# Side-chain changes in an antibody Fv modelled against a YdeI/OmpD-associated protein

The target was a YdeI/OmpD-associated family protein from Myxococcota.

Target sequence: MPGHVRAALDKRDLLEAFRARPRYQQDDYLKWLALAVGEAAKKARLAQFLDELAAGDKFKGEPWSPPPPVARATSPDAG

Starting Fv, with VH and VL each numbered sequentially: VH: QVQLQESGPGLVAPSQSLSITCTVSGFSLTDASVNWVRQPPGKGLEWLGMISSSGSTNYNSALKSRLSISKDNSKSQVFLKMNSLHTDDTARYYCARSWAGMFIYWGQGTTVTVSS VL: DIVLTQSPASLSASVGETVTITCRASGNVKKSLAWYQQKQGKSPQLLVYYTSKLADGVPSRFSGSGSGTQYSLKINSLQPDDFGSYYCQHNYYGITTFGGGTKLEIK

The two are predicted to dock like this:
């Protein structure tokens, strides 16, 4: 993972959301980000990537069925 | 299983400093962000700040001059320090693990009373 | 920073009624809006994320909606277990803000 991508994920609190994606999406996202040509395309793809991780329901513009694992606090109660 | 547990002093005098420890288990602090949230008695939730997996910090802008968040990854501990306490800082203090900016796992919270 | 204005501050309703709680953001939050339920003496629990997605185990009588700056939480067929406080929340680039909360009391 390129350092600027890791930093962007960390700043937006999205690192775990990225790691929860299927391996093929993780690999394809990183490839897609790397293949962007020009600063405008790099910025636009990075923004789309981060927004899709935050929403959890898209992959490169297409609907993605499995939502990320978001558990209610019915796991061992911390409170 | 993911757990967070806060430990604090209970009672603190005004003008002193508050130190609270969040001990976590079931995950690594190198892989997750931890947040501090407080709730004064009978009032709403107030976010205090976050420490990221890399150790970067973000703070509530209204409180940032008095706050410090740090961690020890090897001890699975996150620390909140707040200086120059006022009686208005009386609250229940929570730590919470966030995922995509949402707080899924919360500690039980610890009550801190700021009183003479 | 985004400010979340939640209304009403308190609400009294009977079992079986439908209630709606609103959250207005000071800027476009692009549906990145969550709702938490807090029962008396307990930690908050995630209820809804990304405007309308229910957390695991949340009954379908809860629903979230909205876009831009205007968001709502709707509770159909109110149950005794639903009383407590509700908070909206947004995260903007690692900065979290909560709404002021809505206390829901069952008559």
């Amino acid at each position: 993972m390129p350092g600027h991508v890791r930093a962007a994920l960390d700043k937006r609190d999205l690192l775990e959301a990225f790691r929860a994606r299927p391996r093929y999406q993780q690999d394809d996202y990183l490839k897609w980000l790397a293949l962007a040509v020009g600063e405008a395309a790099k910025k636009a793809r990075l923004a789309q990537f981060l927004d899709e991780l935050a929403a959890g329901d898209k992959f490169k513009g297409e609907p993605w069925s499995p939502p990320p694992p978001v558990a209610r606090a019915t796991s061992p109660d911390a409170g | 299983q993911v757990q967070l547990q806060e430990s604090g002093p209970g009672l603190v005098a005004p003008s002193q400093s508050l130190s609270i420890t969040c001990t976590v288990s079931g995950f690594s602090l190198t892989d997750a962000s931890v947040n501090w949230v407080r709730q004064p008695p009978g009032k709403g939730l107030e976010w205090l700040g976050m420490i990221s997996s890399s150790g970067s910090t973000n703070y509530n802008s209204a409180l940032k001059s008095r706050l410090s968040i740090s961690k020890d990854n090897s001890k699975s501990q996150v620390f909140l320090k707040m200086n120059s306490l006022h009686t208005d800082d009386t609250a229940r203090y929570y730590c919470a693990r966030s995922w995509a900016g949402m707080f899924i796992y919360w500690g039980q919270g610890t009550t801190v009373t700021v009183s003479s | 920073d985004i400010v979340l204005t939640q209304s009403p501050a308190s609400l009294s309703a009977s079992v079986g009624e439908t209630v709606t709680i609103t959250c207005r953001a000071s800027g476009n939050v692009k549906k990145s809006l969550a709702w938490y339920q807090q029962k008396q003496g307990k930690s908050p629990q995630l209820l809804v994320y990304y405007t309308s997605k229910l957390a695991d185990g949340v009954p379908s009588r809860f629903s979230g909606s909205g876009s831009g700056t205007q968001y709502s939480l709707k509770i159909n067929s109110l149950q005794p277990d639903d009383f407590g406080s509700y908070y909206c929340q947004h995260n903007y680039y690692g900065i979290t803000t909560f709404g002021g909360g809505t206390k829901l009391e069952i008559k």

All structures and effects on binding were computed, and none was measured experimentally.

## 1. VH Trp99 to Tyr

Changing VH Trp99 to Tyr in CDR-H3 was predicted to be helpful. The smaller ring still lay against target Glu16 and Ala17, although both it and VH Ile104 lost contact with target Val70. These losses did not explain the gain. This design became the parent.

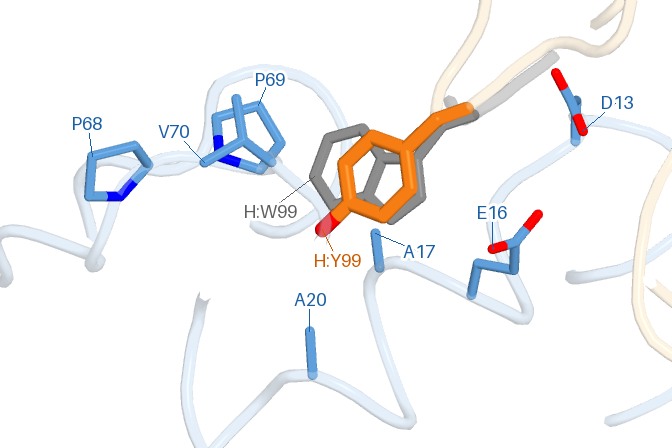
VH Trp99 (gray) to Tyr (orange), with target residues including Glu16, Ala17 and Val70 in blue. Only one of the repeated predictions is pictured each time, with dashes for its possible hydrogen bonds; a bond that most other predictions lack is treated as absent in the text.

## 2. VH Thr57, VH Ser98 and VL Tyr49

With VH Thr57 to Tyr, VH Ser98 to Pro and VL Tyr49 to Thr, the design ranked lower. Proline lacked the hydroxyl of Ser98, which had hydrogen-bonded to target Asp13, and in the shifted pose the VH Gly101 backbone also lost its bond to that residue. A new backbone bond from VL Asp56 to target Pro69 apparently did not compensate, although no change was isolated.

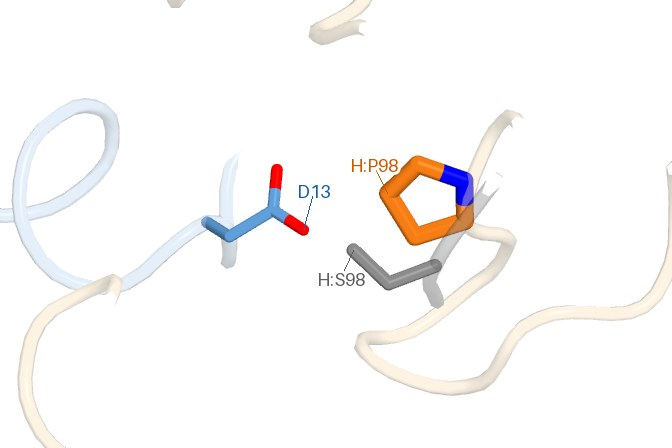
VH Ser98 to Pro beside target Asp13.

## 3. VL Val29 to Ile

VL Val29 to Ile, in CDR-L1, was predicted to be harmless but no improvement. The pose shifted, yet neither side chain made steady contact with the target. The parent was retained.

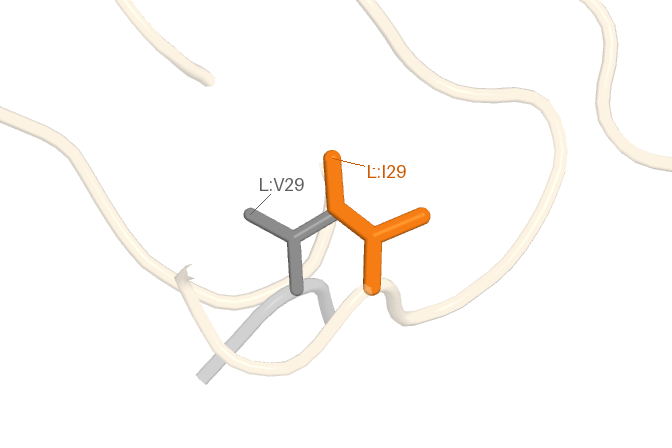
VL Val29 to Ile, with no target residue near enough to draw.

## 4. VH Ser33, VH Asn58 and VL Tyr93

Predicted binding was far weaker after VH Ser33 to Asp, VH Asn58 to His and VL Tyr93 to Glu. In the parent, Ser33 and Asn58 had hydrogen-bonded to target Asp13 and Lys11 respectively, while Tyr93 rested against target Arg12. The variant could not be placed reliably, so its contacts were unknown.

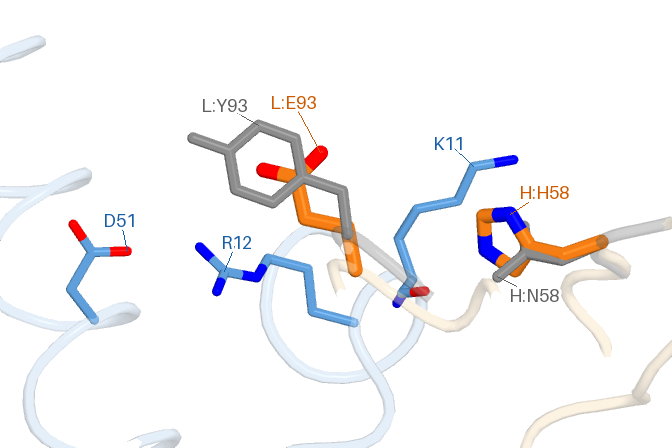
VL Tyr93 to Glu and VH Asn58 to His, overlaid on the parent's pose near target Lys11, Arg12 and Asp51.

## 5. VH Ser33 to Arg

VH Ser33 to Arg, in CDR-H1, was predicted to be harmful. Arginine exchanged the hydrogen bond to target Asp13 for a salt bridge and a backbone bond to target Asp10. The pose shifted, adding CDR-H3 bonds to Asp13 but separating VH Met50 from it and breaking the bond from VH Asn58 to the target Lys11 backbone. Complementary charge seemed not to offset the extra bulk.

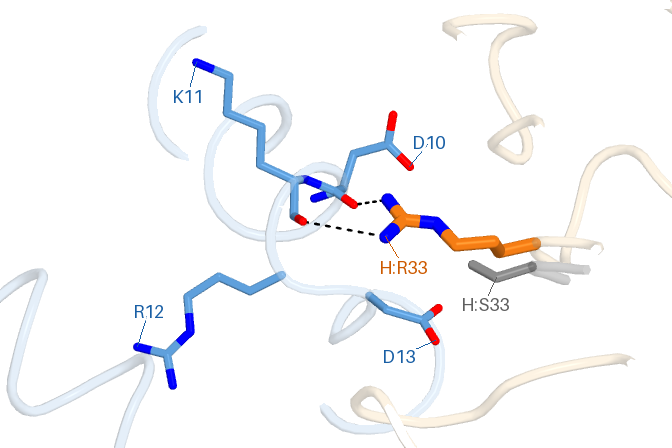
VH Ser33 to Arg with target Asp10, Lys11, Arg12 and Asp13.

## 6. VH Ser33 to Asp

On its own, VH Ser33 to Asp ranked far lower. No dependable complex emerged, probably because a hydrogen-bond donor facing target Asp13 had become a repelling carboxylate. This change alone could have accounted for the result of design 4.

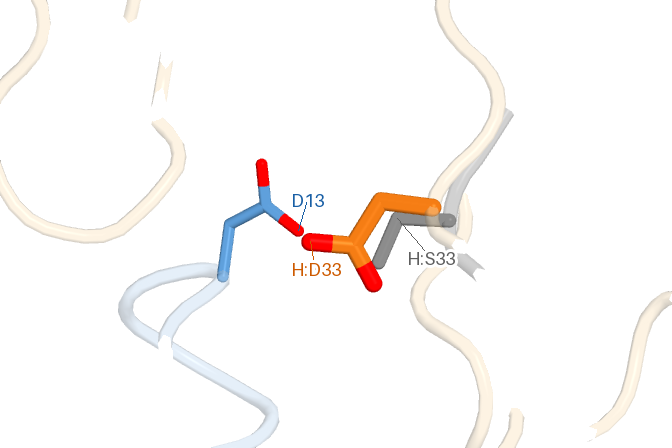
VH Ser33 to Asp, overlaid on the parent's pose beside target Asp13.

## 7. VH Ala32, Ser98 and Ala100

The design combining VH Ala32 to His, Ser98 to Asp and Ala100 to Lys was expected to be a far weaker binder. Ser98 and the Ala100 backbone had both bonded to target Asp13. A new acid there may have been repelled, but the pose was uncertain and the three effects could not be separated.

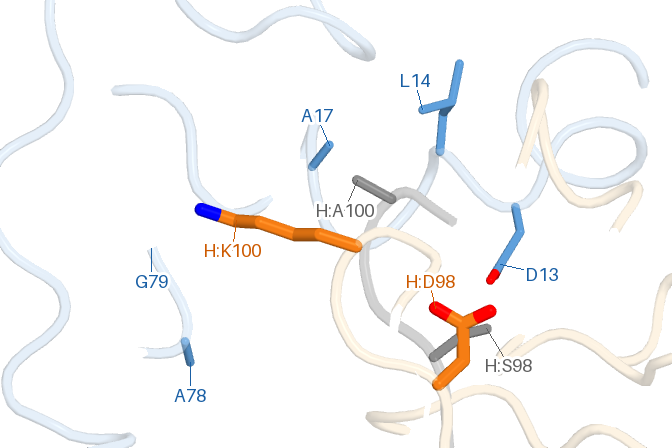
VH Ala100 to Lys and Ser98 to Asp, with target residues including Asp13, Leu14 and Ala17.

## 8. VH Ser33 to His

VH Ser33 to His made predicted binding much weaker, and the model gave no trustworthy pose. Since histidine is not acidic, the result suggested that size also mattered where serine had bonded to target Asp13.

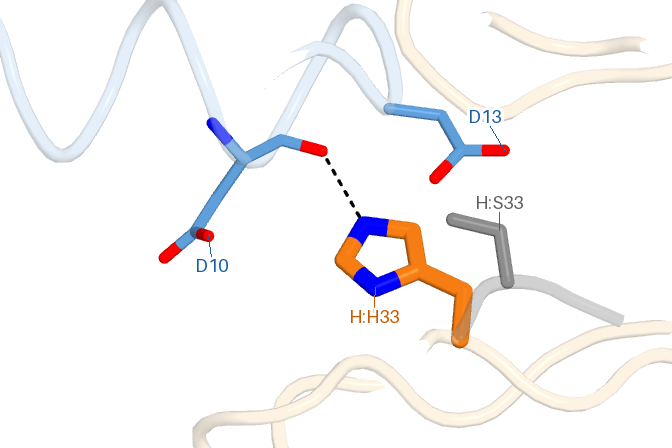
VH Ser33 to His near target Asp10 and Asp13.

## 9. VH Ser33, VL Tyr49 and VL Gly94

Together, VH Ser33 to Glu, VL Tyr49 to Ile and VL Gly94 to Asp ranked far lower. Tyr49 had touched target Pro69, and Gly94 had grazed target Lys11 and Arg12. The new contacts could not be established, but glutamate plausibly brought both excess size and like charge to target Asp13.

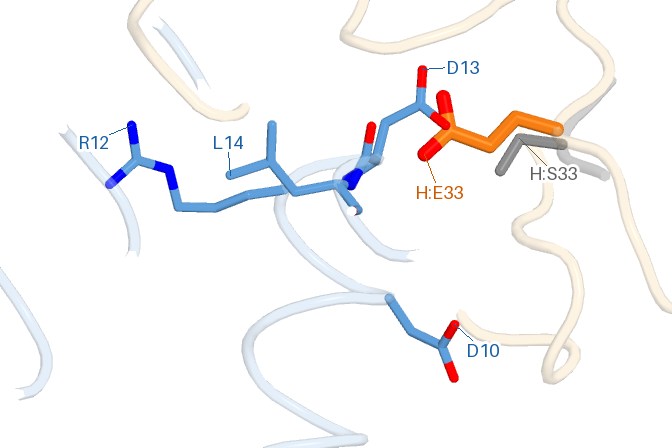
VH Ser33 to Glu, overlaid on the parent's pose with target Asp10, Arg12, Asp13 and Leu14.

## 10. VH Ser53, Arg97 and Tyr99

VH Ser53 to Gly, Arg97 to Asn and Tyr99 to Glu were jointly predicted to be very harmful. They removed the side chains that had hydrogen-bonded to target Asp10, formed a salt bridge with target Glu16 and covered target Glu16 and Ala17. No reliable pose remained, and added negative charge near Glu16 may have compounded the losses.

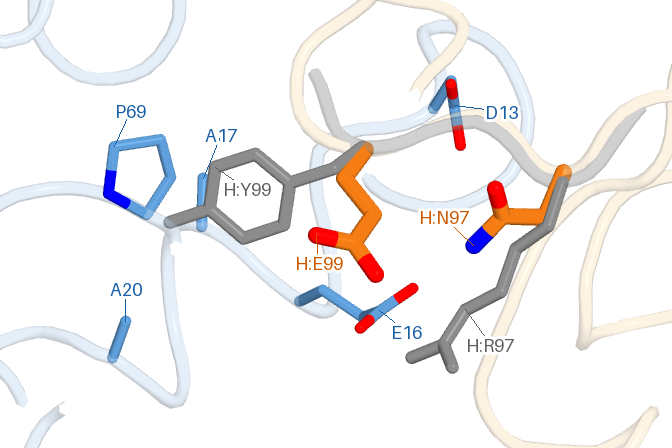
VH Tyr99 to Glu and Arg97 to Asn, overlaid on the parent's pose near target Asp13, Glu16 and Ala17.

## 11. VH Tyr99, VH Gly101 and VL Tyr50

Predicted binding was essentially unchanged by VH Tyr99 to Phe, VH Gly101 to Leu and VL Tyr50 to Trp. In a shifted pose, Phe99 additionally reached target Ala20 and Pro69, Leu101 met target Leu14 and Ala54, and Trp50 extended to target Gly56 and Pro66. However, VH positions 100 and 101 lost their backbone bonds to target Asp13, perhaps cancelling the benefit of broader packing. The parent was kept.

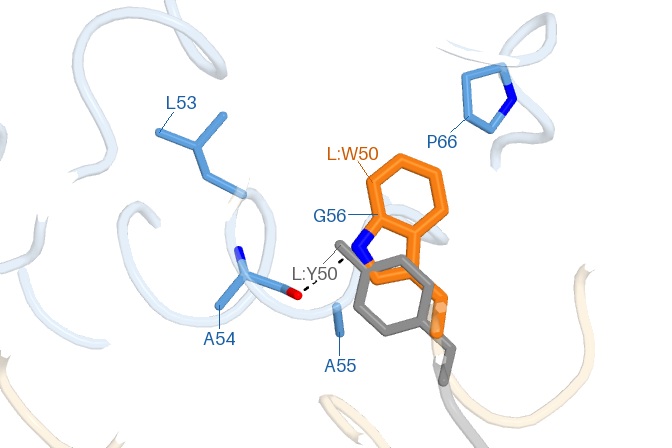
VL Tyr50 to Trp, with target residues including Ala54, Ala55, Gly56 and Pro66.

## 12. VH Ser33, Met50 and Ser52

VH Ser33 to Asp, Met50 to Asn and Ser52 to Gly gave far weaker predicted binding and no credible pose. In CDR-H2, Met50 had leaned on target Asp13 and Ser52 on target Asp10. Shortening these side chains did not rescue the aspartate at position 33.

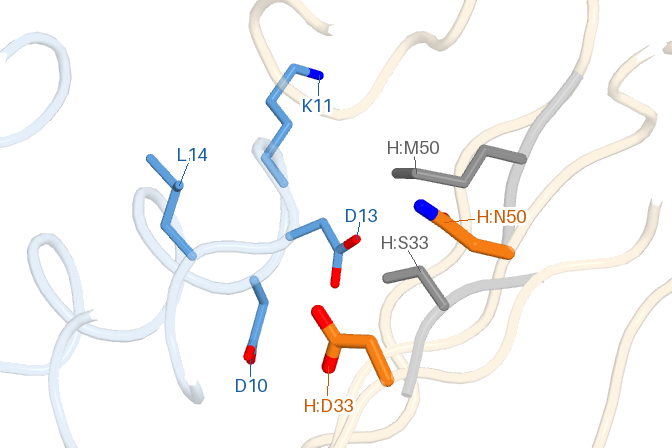
VH Ser33 to Asp and Met50 to Asn with target Asp10, Lys11, Asp13 and Leu14.

## 13. VL Val29, Ser32 and Lys53

With VL Val29 to Ile, Ser32 to Phe and Lys53 to Arg, the design ranked far higher. Whereas Ser32 had only brushed target Ala54, Phe32 lay across target Asp51, Ala54 and Ala55, a helical surface whose small alanines probably suited a flat ring. In CDR-L2, Lys53 had scarcely reached target Pro66, but Arg53 bonded to the target Ala55 backbone and formed a salt bridge with target Asp57.

As the pose shifted, VH Ser56 met target Asp10, and VL Tyr92 replaced VL Tyr93 against target Arg12. Ile29 made no steady contact and had been neutral alone, so Phe32 and Arg53 were the likelier contributors, though neither was isolated. All three changes were carried into the new parent.

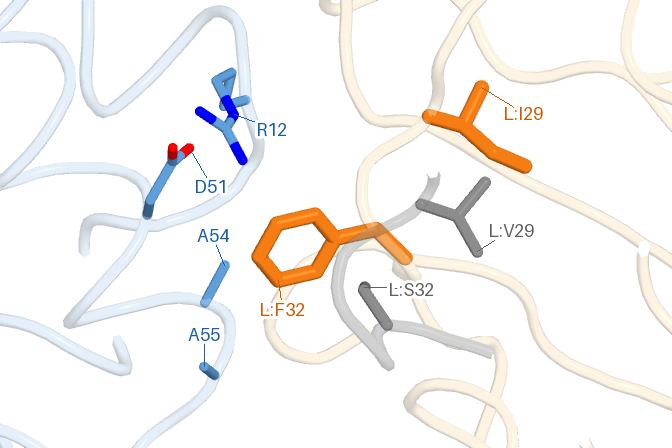
VL Ser32 to Phe and Val29 to Ile with target Arg12, Asp51, Ala54 and Ala55.

## 14. VH Ile104, VL Tyr49 and VL Arg53

VH Ile104 to Val, VL Tyr49 to Met and VL Arg53 to Asn were expected to yield a weaker binder. The first two positions had little or no target contact. The short, neutral Asn53 lost the bonds to target Ala55 and Asp57, which seemed the likeliest cause.

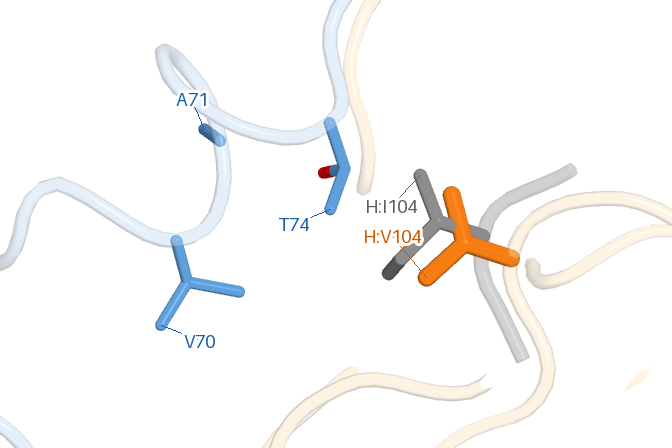
VH Ile104 to Val near target Val70, Ala71 and Thr74.

## 15. VH Ala32, VL Arg53 and VL Gly94

The combination of VH Ala32 to Pro, VL Arg53 to Lys and VL Gly94 to Ala ranked lower. Lys53 preserved the bonds to target Ala55 and Asp57, and Ala94 settled against target Lys11, but VH Ser52 lost its hydrogen bond to target Asp10. Proline may have strained CDR-H1, although the contacts singled out no change.

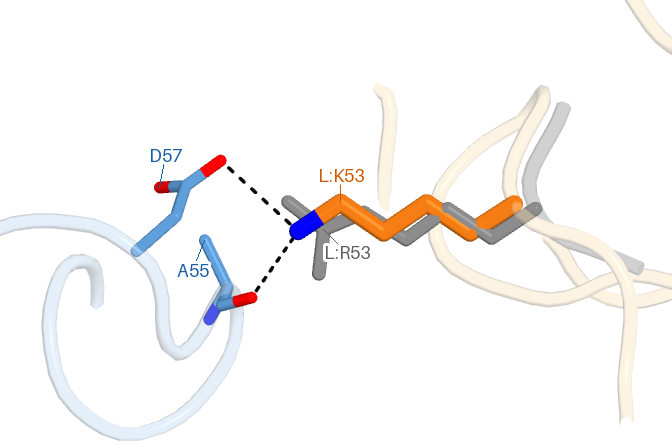
VL Arg53 to Lys beside target Ala55 and Asp57.

## 16. VH Ser98, VH Ile104 and VL Arg53

After VH Ser98 to Arg, VH Ile104 to Tyr and VL Arg53 to Tyr, predicted binding was far weaker. Arg98 formed a salt bridge with target Asp13 and Tyr104 reached target Pro69, while Tyr53 offered target Asp57 a hydrogen bond in place of a salt bridge. The altered pose added contacts with target Arg19 and Val70 but broke the bonds from VH Ser52 and Ser56 to target Asp10. The new interactions appeared to be poor substitutes for the old.

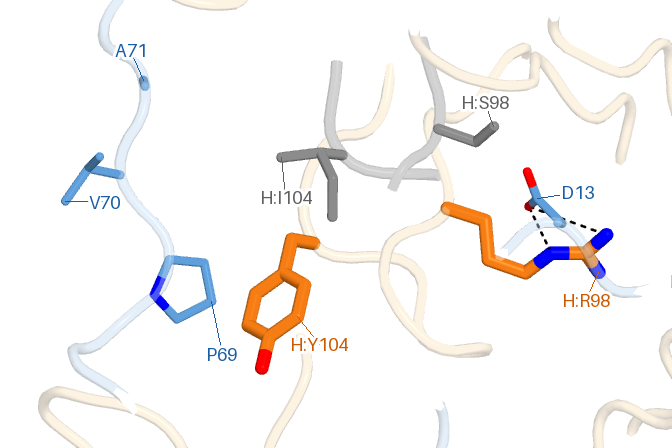
VH Ile104 to Tyr and Ser98 to Arg with target Asp13, Pro69, Val70 and Ala71.

## 17. VL Tyr49 to Gly

VL Tyr49 to Gly ranked about level with the parent, which was retained. Neither residue at this framework position touched the target steadily, which probably made the ring dispensable.

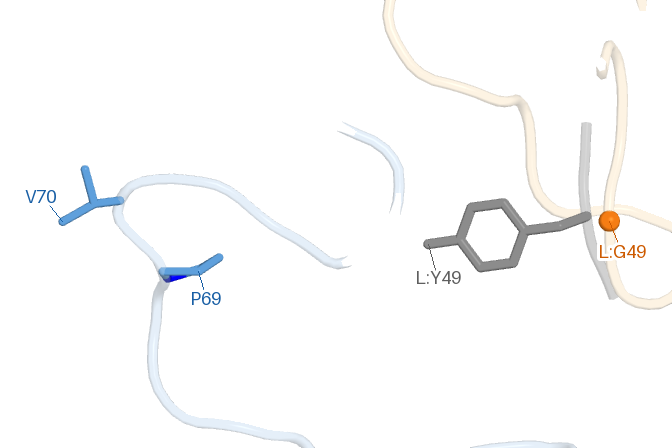
VL Tyr49 to Gly near target Pro69 and Val70.

## The resulting design and the target's preferences

Design 13 was the best overall and ranked far higher than the starting Fv. It carried VH Trp99 to Tyr together with VL Val29 to Ile, Ser32 to Phe and Lys53 to Arg.

Final sequence: VH: QVQLQESGPGLVAPSQSLSITCTVSGFSLTDASVNWVRQPPGKGLEWLGMISSSGSTNYNSALKSRLSISKDNSKSQVFLKMNSLHTDDTARYYCARSYAGMFIYWGQGTTVTVSS VL: DIVLTQSPASLSASVGETVTITCRASGNIKKFLAWYQQKQGKSPQLLVYYTSRLADGVPSRFSGSGSGTQYSLKINSLQPDDFGSYYCQHNYYGITTFGGGTKLEIK

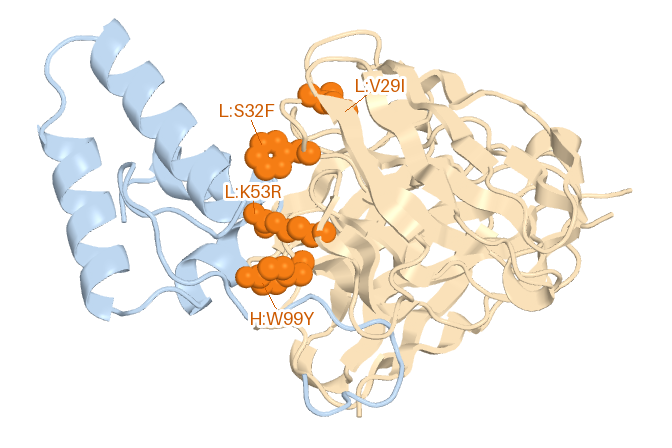
The final complex, with the target pale blue, the binder pale orange and the changed side chains as orange spheres.

The predictions favored small, neutral hydrogen-bond donors around two target aspartates. VH Ser33, Ser98 and the backbone of VH Ala100 and Gly101 held target Asp13, while VH Ser52, Ser54 and Ser56 engaged target Asp10. Positive side chains suited VH 97 and VL 53, opposite target Glu16 and Asp57. Aromatic rings suited the alanine-bearing helices, with tyrosine preferred to tryptophan at VH 99 and phenylalanine at VL 32 forming part of the best combination.

The predictions argued most directly against acidic or larger residues at VH 33. Every design that replaced VH Ser98 or removed the charge at VH 97 or VL 53 also ranked lower, though always with other changes present. Extra packing or a new salt bridge brought no predicted advantage when it cost existing hydrogen bonds to target Asp10 or Asp13.